# Substitutions in a nanobody against a DUF433 protein

The target was a bacterial DUF433 domain-containing protein: MGMSFEKGPLMLELDRITQQPEVMGGKACIRGMRVTVSTVVGQIGAGYTVDEVLADYPYLEREDIMQALRYAAWRAEEREVQLAGGT

The starting binder was a nanobody (VHH): QWQLVESGGGLVQAGGSLRLSCTASGFTFDDYDMGWYRQTAGNEREWVAFITYGGLPFYADSVKGRFTISRDNAKNTVYLQMNSLKPEDTAVYYCAALVYIGDVPEKYWGQGTPVTVSS

Backbone model:
């Protein structure tokens, strides 16, 4: 059963998620952009495919969307998450 | 009121260069991510380049190595330096700002500046 429920190494792989207090009211964003995780996740939740989101936000990459979804999953457990920051 | 005004378009020979400018007014320019798009008749707008509020640039594959986006926050202006132009680059070029109205993201567009690259 091992280490599958320890979230440290998986959360260190969220290198596309940035969060700064002065940006978008401190919301989590994508790669230093003013594109929030909630925007990306909200589009998927509204039924848009990944390809449709990339068409609307062509400067994003598929992995940005995957990491936004993984970030949202971690936040849904109501735990504090250490992010890579805007660097 | 928000305004984005593009300039610098025109007719140029293949292999030539142009520098497009987009000047913003009516808001604090420093706070916004900016982009360039282009459109040919009968087609959807195509993304060209994007620059974050902090100056980090991104490019579509079709223009990498030929185009450079930059910004001058003191002049409220974003630039697109276009080198090694090809006839396929012929389009109307639009500047855009990504803006949130509350929690809703929207793009604000300029009126466009036409670019024609002749062979």
């Amino acid at each position: 059963m091992g280490m599958s429920f320890e979230k440290g190494p998986l959360m260190l792989e969220l290198d596309r998620i940035t969060q700064q207090p002065e940006v978008m009211g401190g919301k989590a964003c994508i790669r230093g952009m003013r594109v929030t995780v909630s925007t990306v996740v909200g589009q998927i939740g509204a039924g848009y495919t990944v390809d449709e989101v990339l068409a609307d936000y062509p400067y994003l990459e598929r992995e940005d969307i995957m990491q936004a979804l993984r970030y949202a999953a971690w936040r849904a457990e109501e735990r504090e998450v250490q992010l890579a920051g805007g660097t | 009121q928000w305004q984005l005004v593009e300039s610098g378009g025109g007719l140029v020979q293949a292999g030539g260069s142009l520098r497009l400018s987009c000047t913003a007014s009516g808001f604090t320019f420093d706070d916004y991510d900016m982009g360039w798009y282009r459109q040919t008749a009968g087609n959807e707008r195509e993304w060209v380049a994007f620059i974050t509020y902090g100056g980090l640039p991104f490019y579509a594959d079709s223009v990498k190595g030929r185009f450079t986006i930059s910004r001058d926050n003191a002049k409220n202006t974003v630039y697109l330096q276009m080198n090694s132009l090809k006839p396929e680059d012929t389009a109307v070029y639009y500047c855009a700002a990504l803006v949130y109205i509350g929690d809703v993201p929207e793009k604000y567009w300029g009126q466009g500046t036409p670019v024609t690259v002749s062979s």

The site was made mostly of target loops, including Met24, Lys27, the stretch from Arg31 to Thr36, and Tyr57 to Tyr59, with Thr39 and Asp56 contributed by helices. At the start, the binder's CDR1 and CDR2 loops gathered around target Met33 and Arg34, and its framework Trp47 rested on target Pro58 and Tyr59. CDR3 reached target Met24, Lys27, Thr36, Thr39 and Asp56.

Every structure here was computed, and every binding outcome is a prediction from a modelled interface, not a measurement. Residues are numbered sequentially along each chain, without an antibody scheme. Each mutant was built from, and compared with, the incumbent, meaning the best design up to that point.

## Y53T, L98Y and P105R

After these substitutions the interface was predicted to be more stable, and the mutant became the incumbent. In CDR3, Pro105 had only grazed the target, whereas the long arginine hydrogen-bonded to target Tyr59 and the Arg34 backbone and lay against Val35. Binder Tyr98 packed against target Tyr59, which leucine had scarcely reached. In CDR2, the smaller Thr53 kept target Arg34 but let go of Val23.

Elsewhere, binder Tyr100 gained a hydrogen bond to target Thr36, while a salt bridge to target Lys27 and a hydrogen bond to the target's Asp56 backbone disappeared. The longer CDR3 side chains may have outweighed those losses, but no substitution can be credited alone.

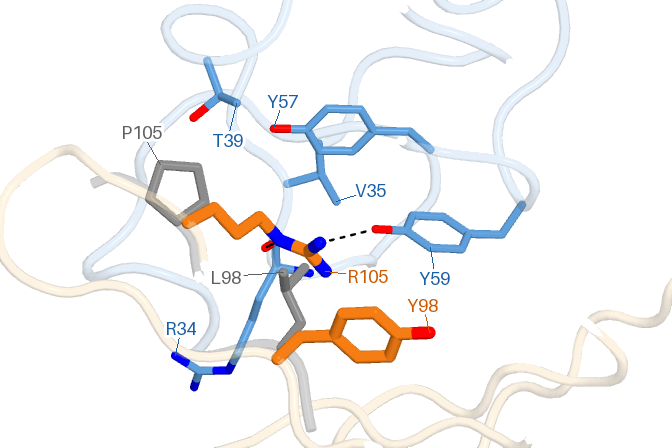
P105R and L98Y, with old side chains in gray, new ones in orange, and target Arg34, Val35, Thr39, Tyr57 and Tyr59 in blue. Only one of the repeated predictions is pictured each time, with dashes for its possible hydrogen bonds; the discussion ignores those that don't recur across predictions.

## D31Y, F50W and T53W

In this mutant, predicted recognition of the target was far poorer, and no reliable bound arrangement emerged. In the incumbent, Phe50 of CDR2 lay against target Met33 and Tyr59, while binder Thr53 and Asp31 met target Arg34, the latter through a backbone hydrogen bond. Three larger aromatic side chains may have overcrowded this patch.

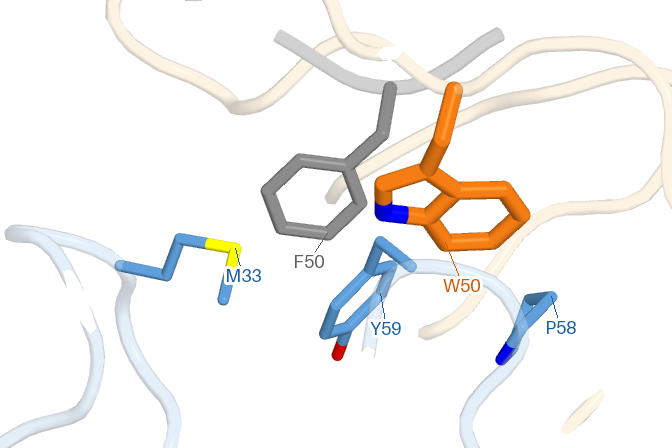
F50W beside target Met33, Pro58 and Tyr59.

## D31Q, T53W and Y98L

Introduced into the incumbent, these substitutions were a large setback for predicted binding, leaving the binder's placement uncertain. Two altered residues that touched target Arg34, and the third removed the ring that had rested on target Tyr59. Excess bulk at binder position 53 and lost aromatic packing at 98 were both possible causes.

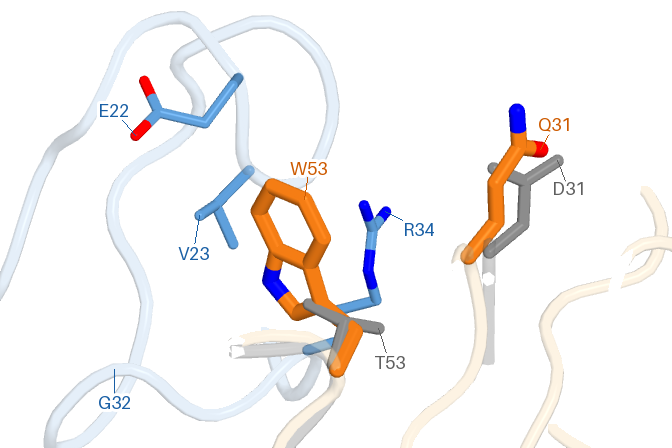
T53W and D31Q near target Glu22, Val23, Gly32 and Arg34.

## Y100W

Taken on its own, Y100W appeared to disfavor binding in the model. Tyr100 in CDR3 had touched target Met24 and hydrogen-bonded to Thr36 and Thr39. Tryptophan packed against target Met24 and Thr39 but traded those hydrogen bonds for one to the Arg34 backbone. Binder Arg105 meanwhile lost its own bond to that backbone and its contact with target Val35, which suggested that the larger ring competed with a neighbor.

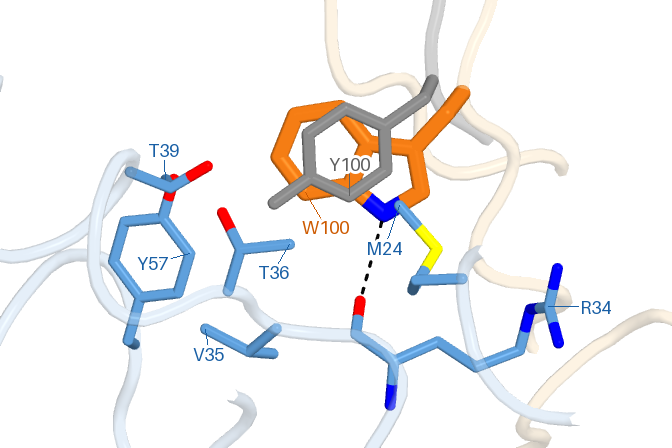
Y100W among target Met24, Arg34, Val35, Thr36 and Thr39.

## F50I, Y98K and Y100F

With these changes, the binder's computed hold on the target was far looser, and no dependable complex was found. Binder positions 50 and 98 both gave up rings that had contacted target Tyr59, and position 100 lost its hydrogen-bonding hydroxyl. Stripping aromatic partners from the target tyrosine was plausibly costly, although the three effects could not be separated.

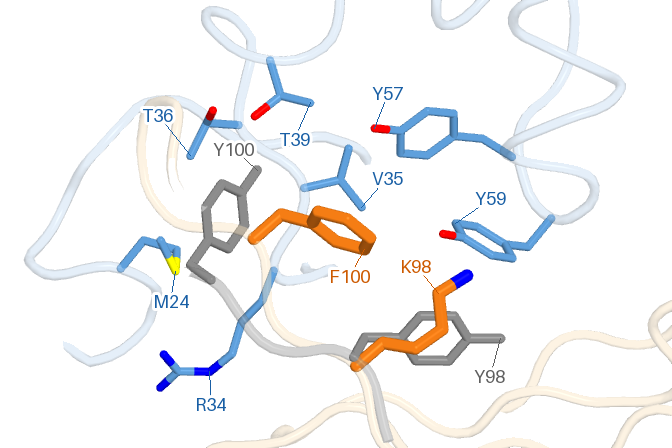
Y100F and Y98K laid onto the incumbent's pose, near target Met24, Thr36, Thr39 and Tyr59.

## D33N, T53I and R105K

The modelled interface after these substitutions was far less stable, with no trustworthy pose. Binder Asp33 in CDR1 and Arg105 in CDR3 had both hydrogen-bonded to the backbone of target Arg34, a residue that binder Thr53 also touched. Asparagine removes a negative charge, and lysine lacks arginine's broad fan of hydrogen-bond donors, so even these conservative-looking changes may have disrupted the polar network.

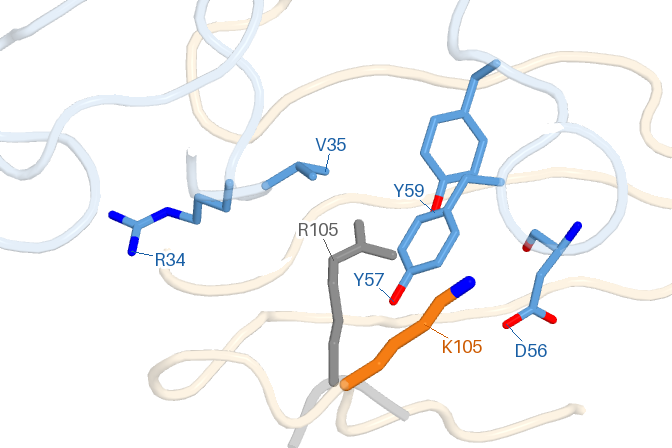
R105K laid onto the incumbent's pose, near target Arg34, Val35, Asp56 and Tyr59.

## D33E, T53I and Y100T

In this mutant, predicted recognition was essentially intact, though the incumbent stayed. Binder Glu33 reproduced aspartate's contacts with target Arg34, which binder Ile53 only brushed. Thr100 kept its contact with target Met24 but lacked tyrosine's hydrogen bonds. Binder Asp31 also lost its bond to target Arg34, and binder Thr52 its contact with target Met33.

The contacts did not explain why so many losses cost so little. At least in this combination, the hydrogen bonds from binder position 100 seemed dispensable.

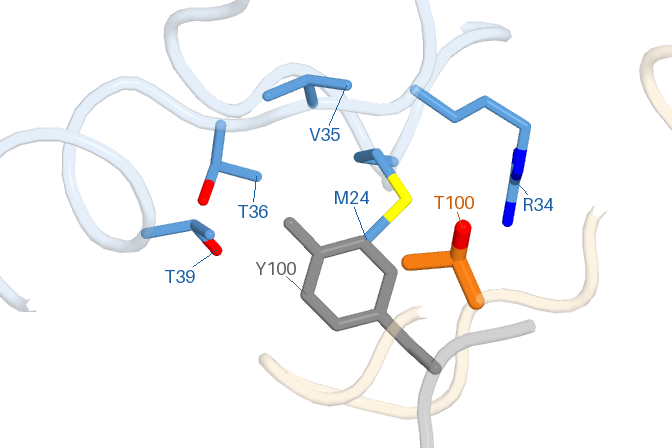
Y100T beside target Met24, Arg34, Thr36 and Thr39.

## L56Y, F58Y and Y100F

Together, these substitutions were a large setback for computed binding. In CDR2, Leu56 had skimmed target Arg31 and its replacement found no consistent partner, while Tyr58 kept target Met33 and added packing and a backbone hydrogen bond at target Arg31. Binder Thr52 gained contact with target Gly32.

In CDR3, Phe100 lay against target Arg34, giving up Met24, Thr36 and Thr39, and binder Arg105 lost target Arg34 and Val35. That echo of Y100W pointed to a disturbed CDR3, without isolating the cause.

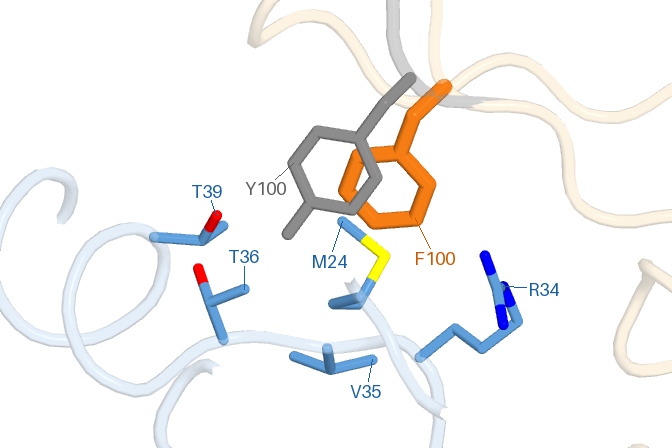
Y100F beside target Met24, Arg34, Val35, Thr36 and Thr39.

## F58H

By itself, F58H appeared to weaken predicted binding. Like phenylalanine, histidine at this CDR2 position contacted target Met33, and it added a hydrogen bond to target Arg31. Binder Arg105 gained packing against target Tyr59, while binder Tyr100 lost a bond to target Thr36. The smaller, more polar ring may have been a poorer partner for methionine, despite the new hydrogen bond.

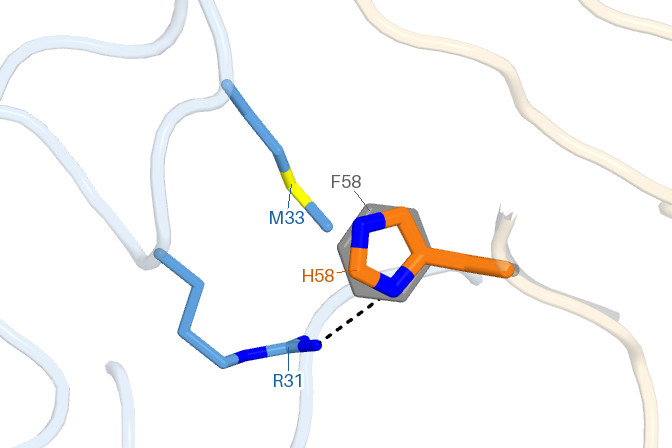
F58H beside target Arg31 and Met33.

## D33A, F58Q and R105I

These changes left the expected hold on the target far looser, and the binder could not be placed reliably. Alanine and isoleucine side chains cannot form the hydrogen bonds that the incumbent made to target Arg34 and Tyr59, and glutamine put a polar group where a ring had met target Met33. Any of these losses could have contributed.

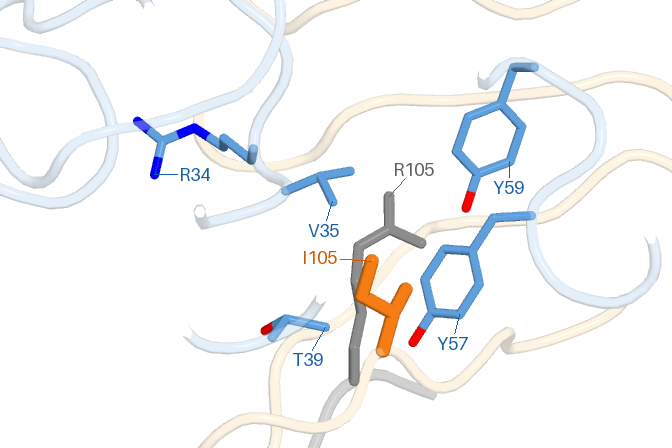
R105I laid onto the incumbent's pose, near target Arg34, Val35, Tyr57 and Tyr59.

## D33W

After D33W, the interface was predicted to be far less stable, and no convincing complex formed. The binder's small, acidic Asp33 had sat against target Arg34 and bonded to its backbone. Here one substitution was responsible, probably because a bulky, uncharged indole suited neither the space nor the positive charge nearby.

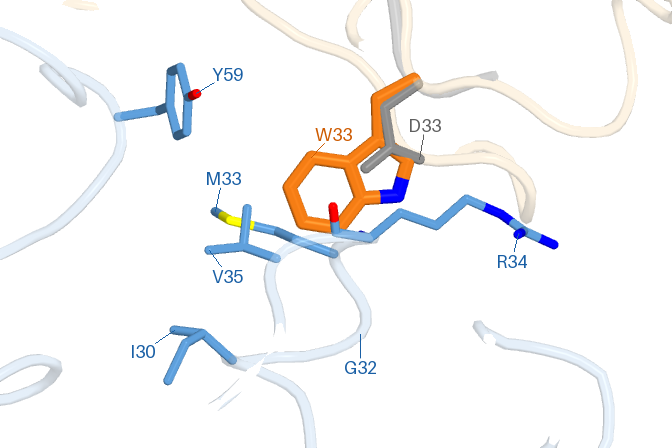
D33W laid onto the incumbent's pose, near target Gly32, Met33, Arg34 and Val35.

## F58M

In the F58M mutant, computed recognition was far poorer, with no settled binding geometry. Binder Phe58 had offered target Met33 a flat, rigid face. Methionine is also hydrophobic but is flexible and has no ring, so hydrophobicity alone seemed insufficient here.

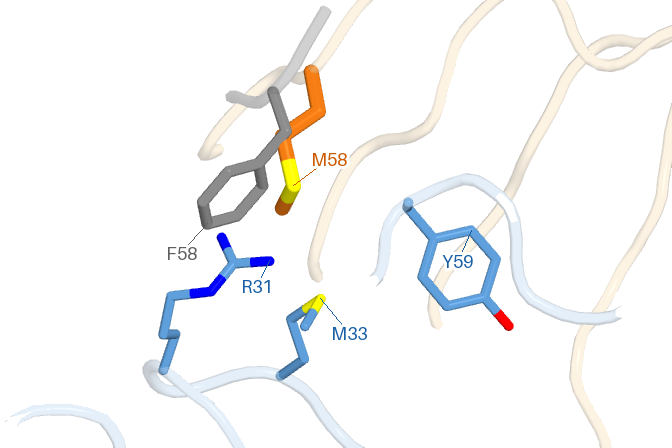
F58M near target Arg31, Met33 and Tyr59.

## Y32L

Introduced into CDR1, Y32L was an improvement for predicted binding, and this mutant became the incumbent. Neither tyrosine nor leucine contacted the target consistently, so direct contacts did not explain the gain. Leucine might have helped the loop present its neighbors, binder Asp31 and Asp33, to target Arg34.

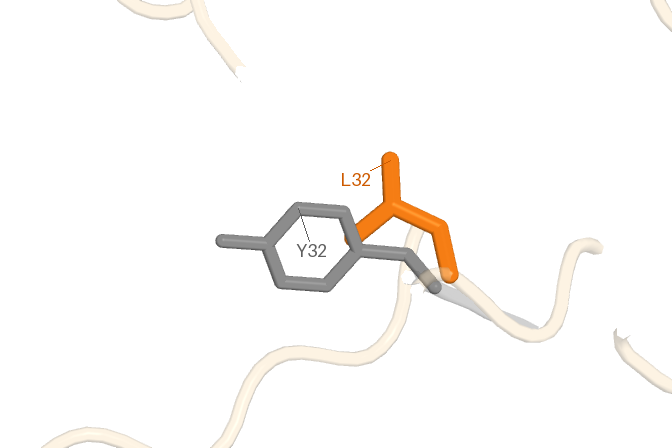
Y32L, with no target residue close enough to be drawn.

## F58Y

Taken alone, F58Y appeared roughly neutral for modelled binding and was not carried forward. In the new incumbent, Phe58 lay against both target Arg31 and Met33. Tyrosine preserved both contacts and added a hydrogen bond to the target's Arg31 backbone. The shared six-membered ring seemed to be what mattered, with the extra bond bringing no evident benefit.

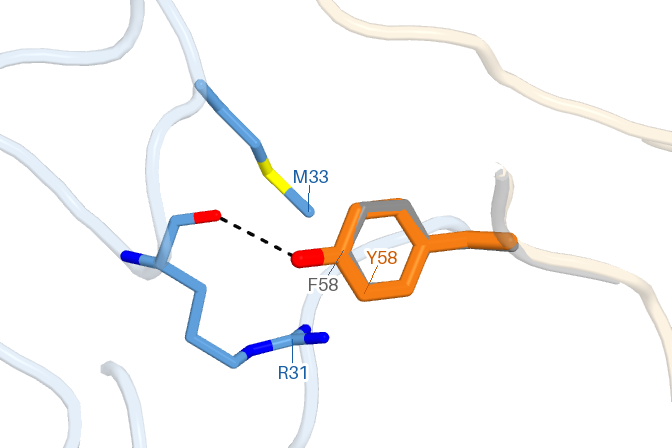
F58Y beside target Arg31 and Met33.

## V99S

The change to serine made the predicted hold tighter, and the mutant became the incumbent. Neither side chain at this CDR3 position had a lasting target contact, but other residues shifted. Binder Asp33 exchanged its packing and backbone hydrogen bond at target Arg34 for a salt bridge, and binder Asp103 regained its salt bridge with target Lys27. Binder Tyr100 gained contact with target Arg34, while binder Thr52 left target Met33. Serine may have acted indirectly, letting the loops settle with their charges better paired.

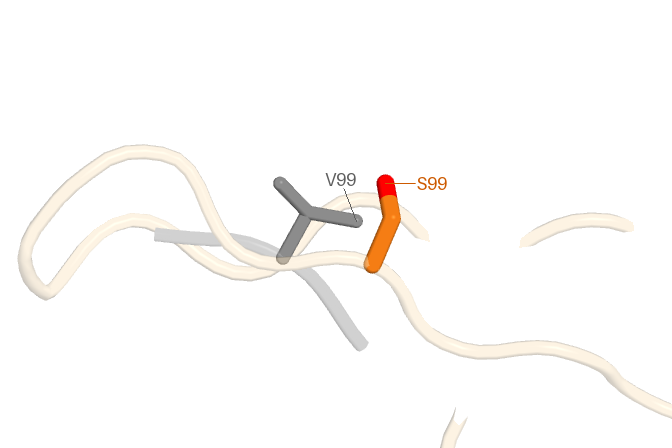
V99S, with no target residue near enough to be shown.

## D33W with Leu32 and Ser99 in place

The computed interface after D33W was again far less stable, and the pose was unresolved. This time tryptophan replaced an aspartate engaged in a salt bridge with target Arg34. The same result in two backgrounds strengthened the inference that this position suited a compact acid.

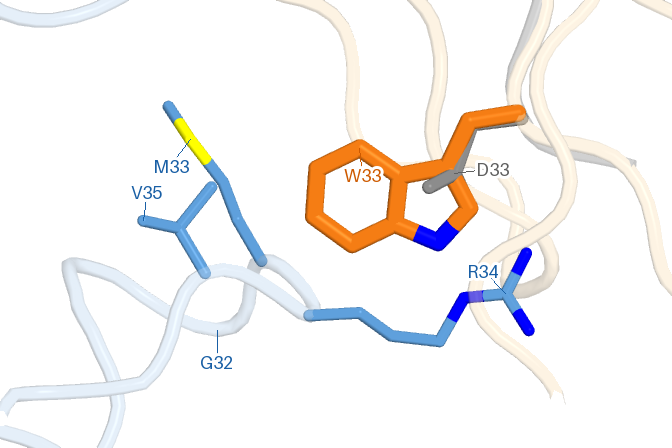
D33W laid onto the incumbent's pose, beside target Gly32, Met33, Arg34 and Val35.

## F58H with Leu32 and Ser99 in place

In this mutant, predicted recognition was poorer, as it had been with the earlier F58H. Histidine kept target Met33 but replaced packing against target Arg31 with a hydrogen bond, and binder Thr52 regained contact with target Met33. Once more, a polar contact apparently failed to make up for the larger nonpolar ring.

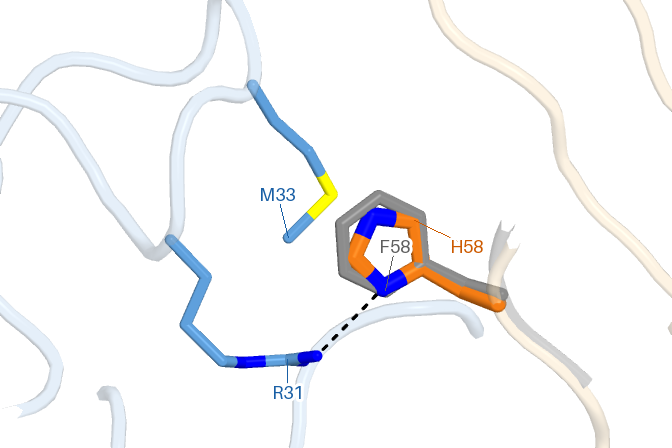
F58H next to target Arg31 and Met33.

## L32Y

Restoring the original tyrosine in CDR1 was a large setback for predicted binding, and no credible pose remained. Binder Leu32 had only grazed target Arg34, so direct contact offered little explanation. Because tyrosine had been tolerated while the binder carried Val99, positions 32 and 99 may have shaped the loops jointly.

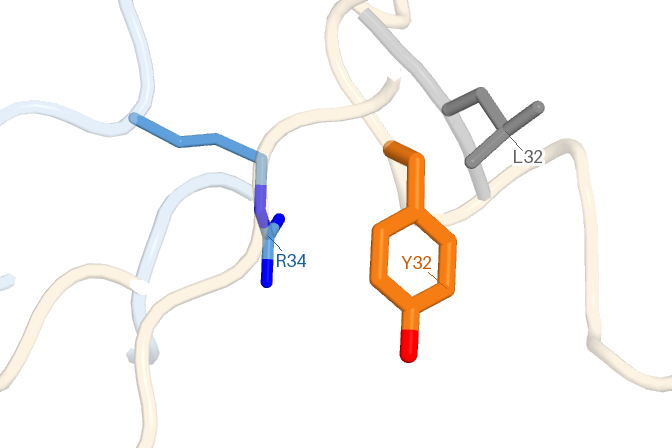
L32Y near target Arg34.

## The resulting design and what the target wanted

The best design was the V99S mutant, carrying Y32L, Y53T, L98Y, V99S and P105R. It was predicted to bind far better than the start, with a confidently modelled interface.

Its sequence was: QWQLVESGGGLVQAGGSLRLSCTASGFTFDDLDMGWYRQTAGNEREWVAFITTGGLPFYADSVKGRFTISRDNAKNTVYLQMNSLKPEDTAVYYCAAYSYIGDVREKYWGQGTPVTVSS

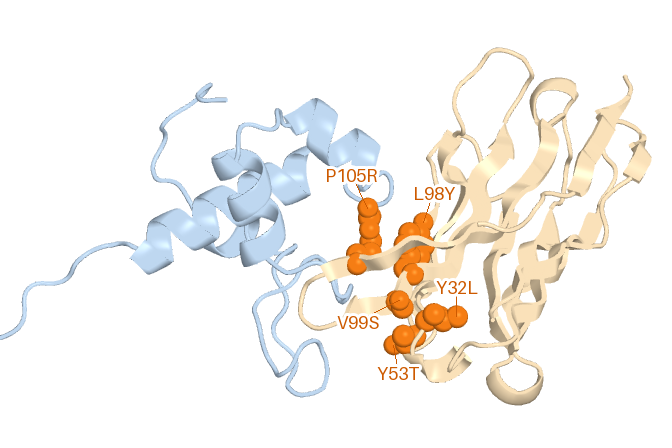
The whole complex, with the target in pale blue, the binder in pale orange, and side chains that differ from the start as orange spheres.

The predictions favored aromatic cover for the target's nonpolar surfaces. In the best design, binder Phe50 and Phe58 met target Met33, binder Trp47, Phe50 and Tyr98 surrounded target Tyr59, and framework Tyr37 and Trp47 lay against target Pro58. Binder position 58 gave the clearest evidence, accepting phenylalanine or tyrosine.

They also favored complementary charges: binder Asp33 with target Arg34, binder Asp103 with target Lys27, and binder Arg105 with target Asp56. In this complex the binder's arginine also reached target Tyr57 and Tyr59, while binder Asp31 and Tyr100 added contacts to target Arg34. Behind the contact surface, the models preferred leucine at binder position 32 and, alongside it, serine at 99.

The predictions argued against tryptophan at binder positions 33 or 100, histidine or methionine at 58, and tyrosine at 32 together with Ser99. Replacing binder Phe50, Tyr98 or Arg105 also fared badly, but only in combinations, so their individual requirements remained less certain.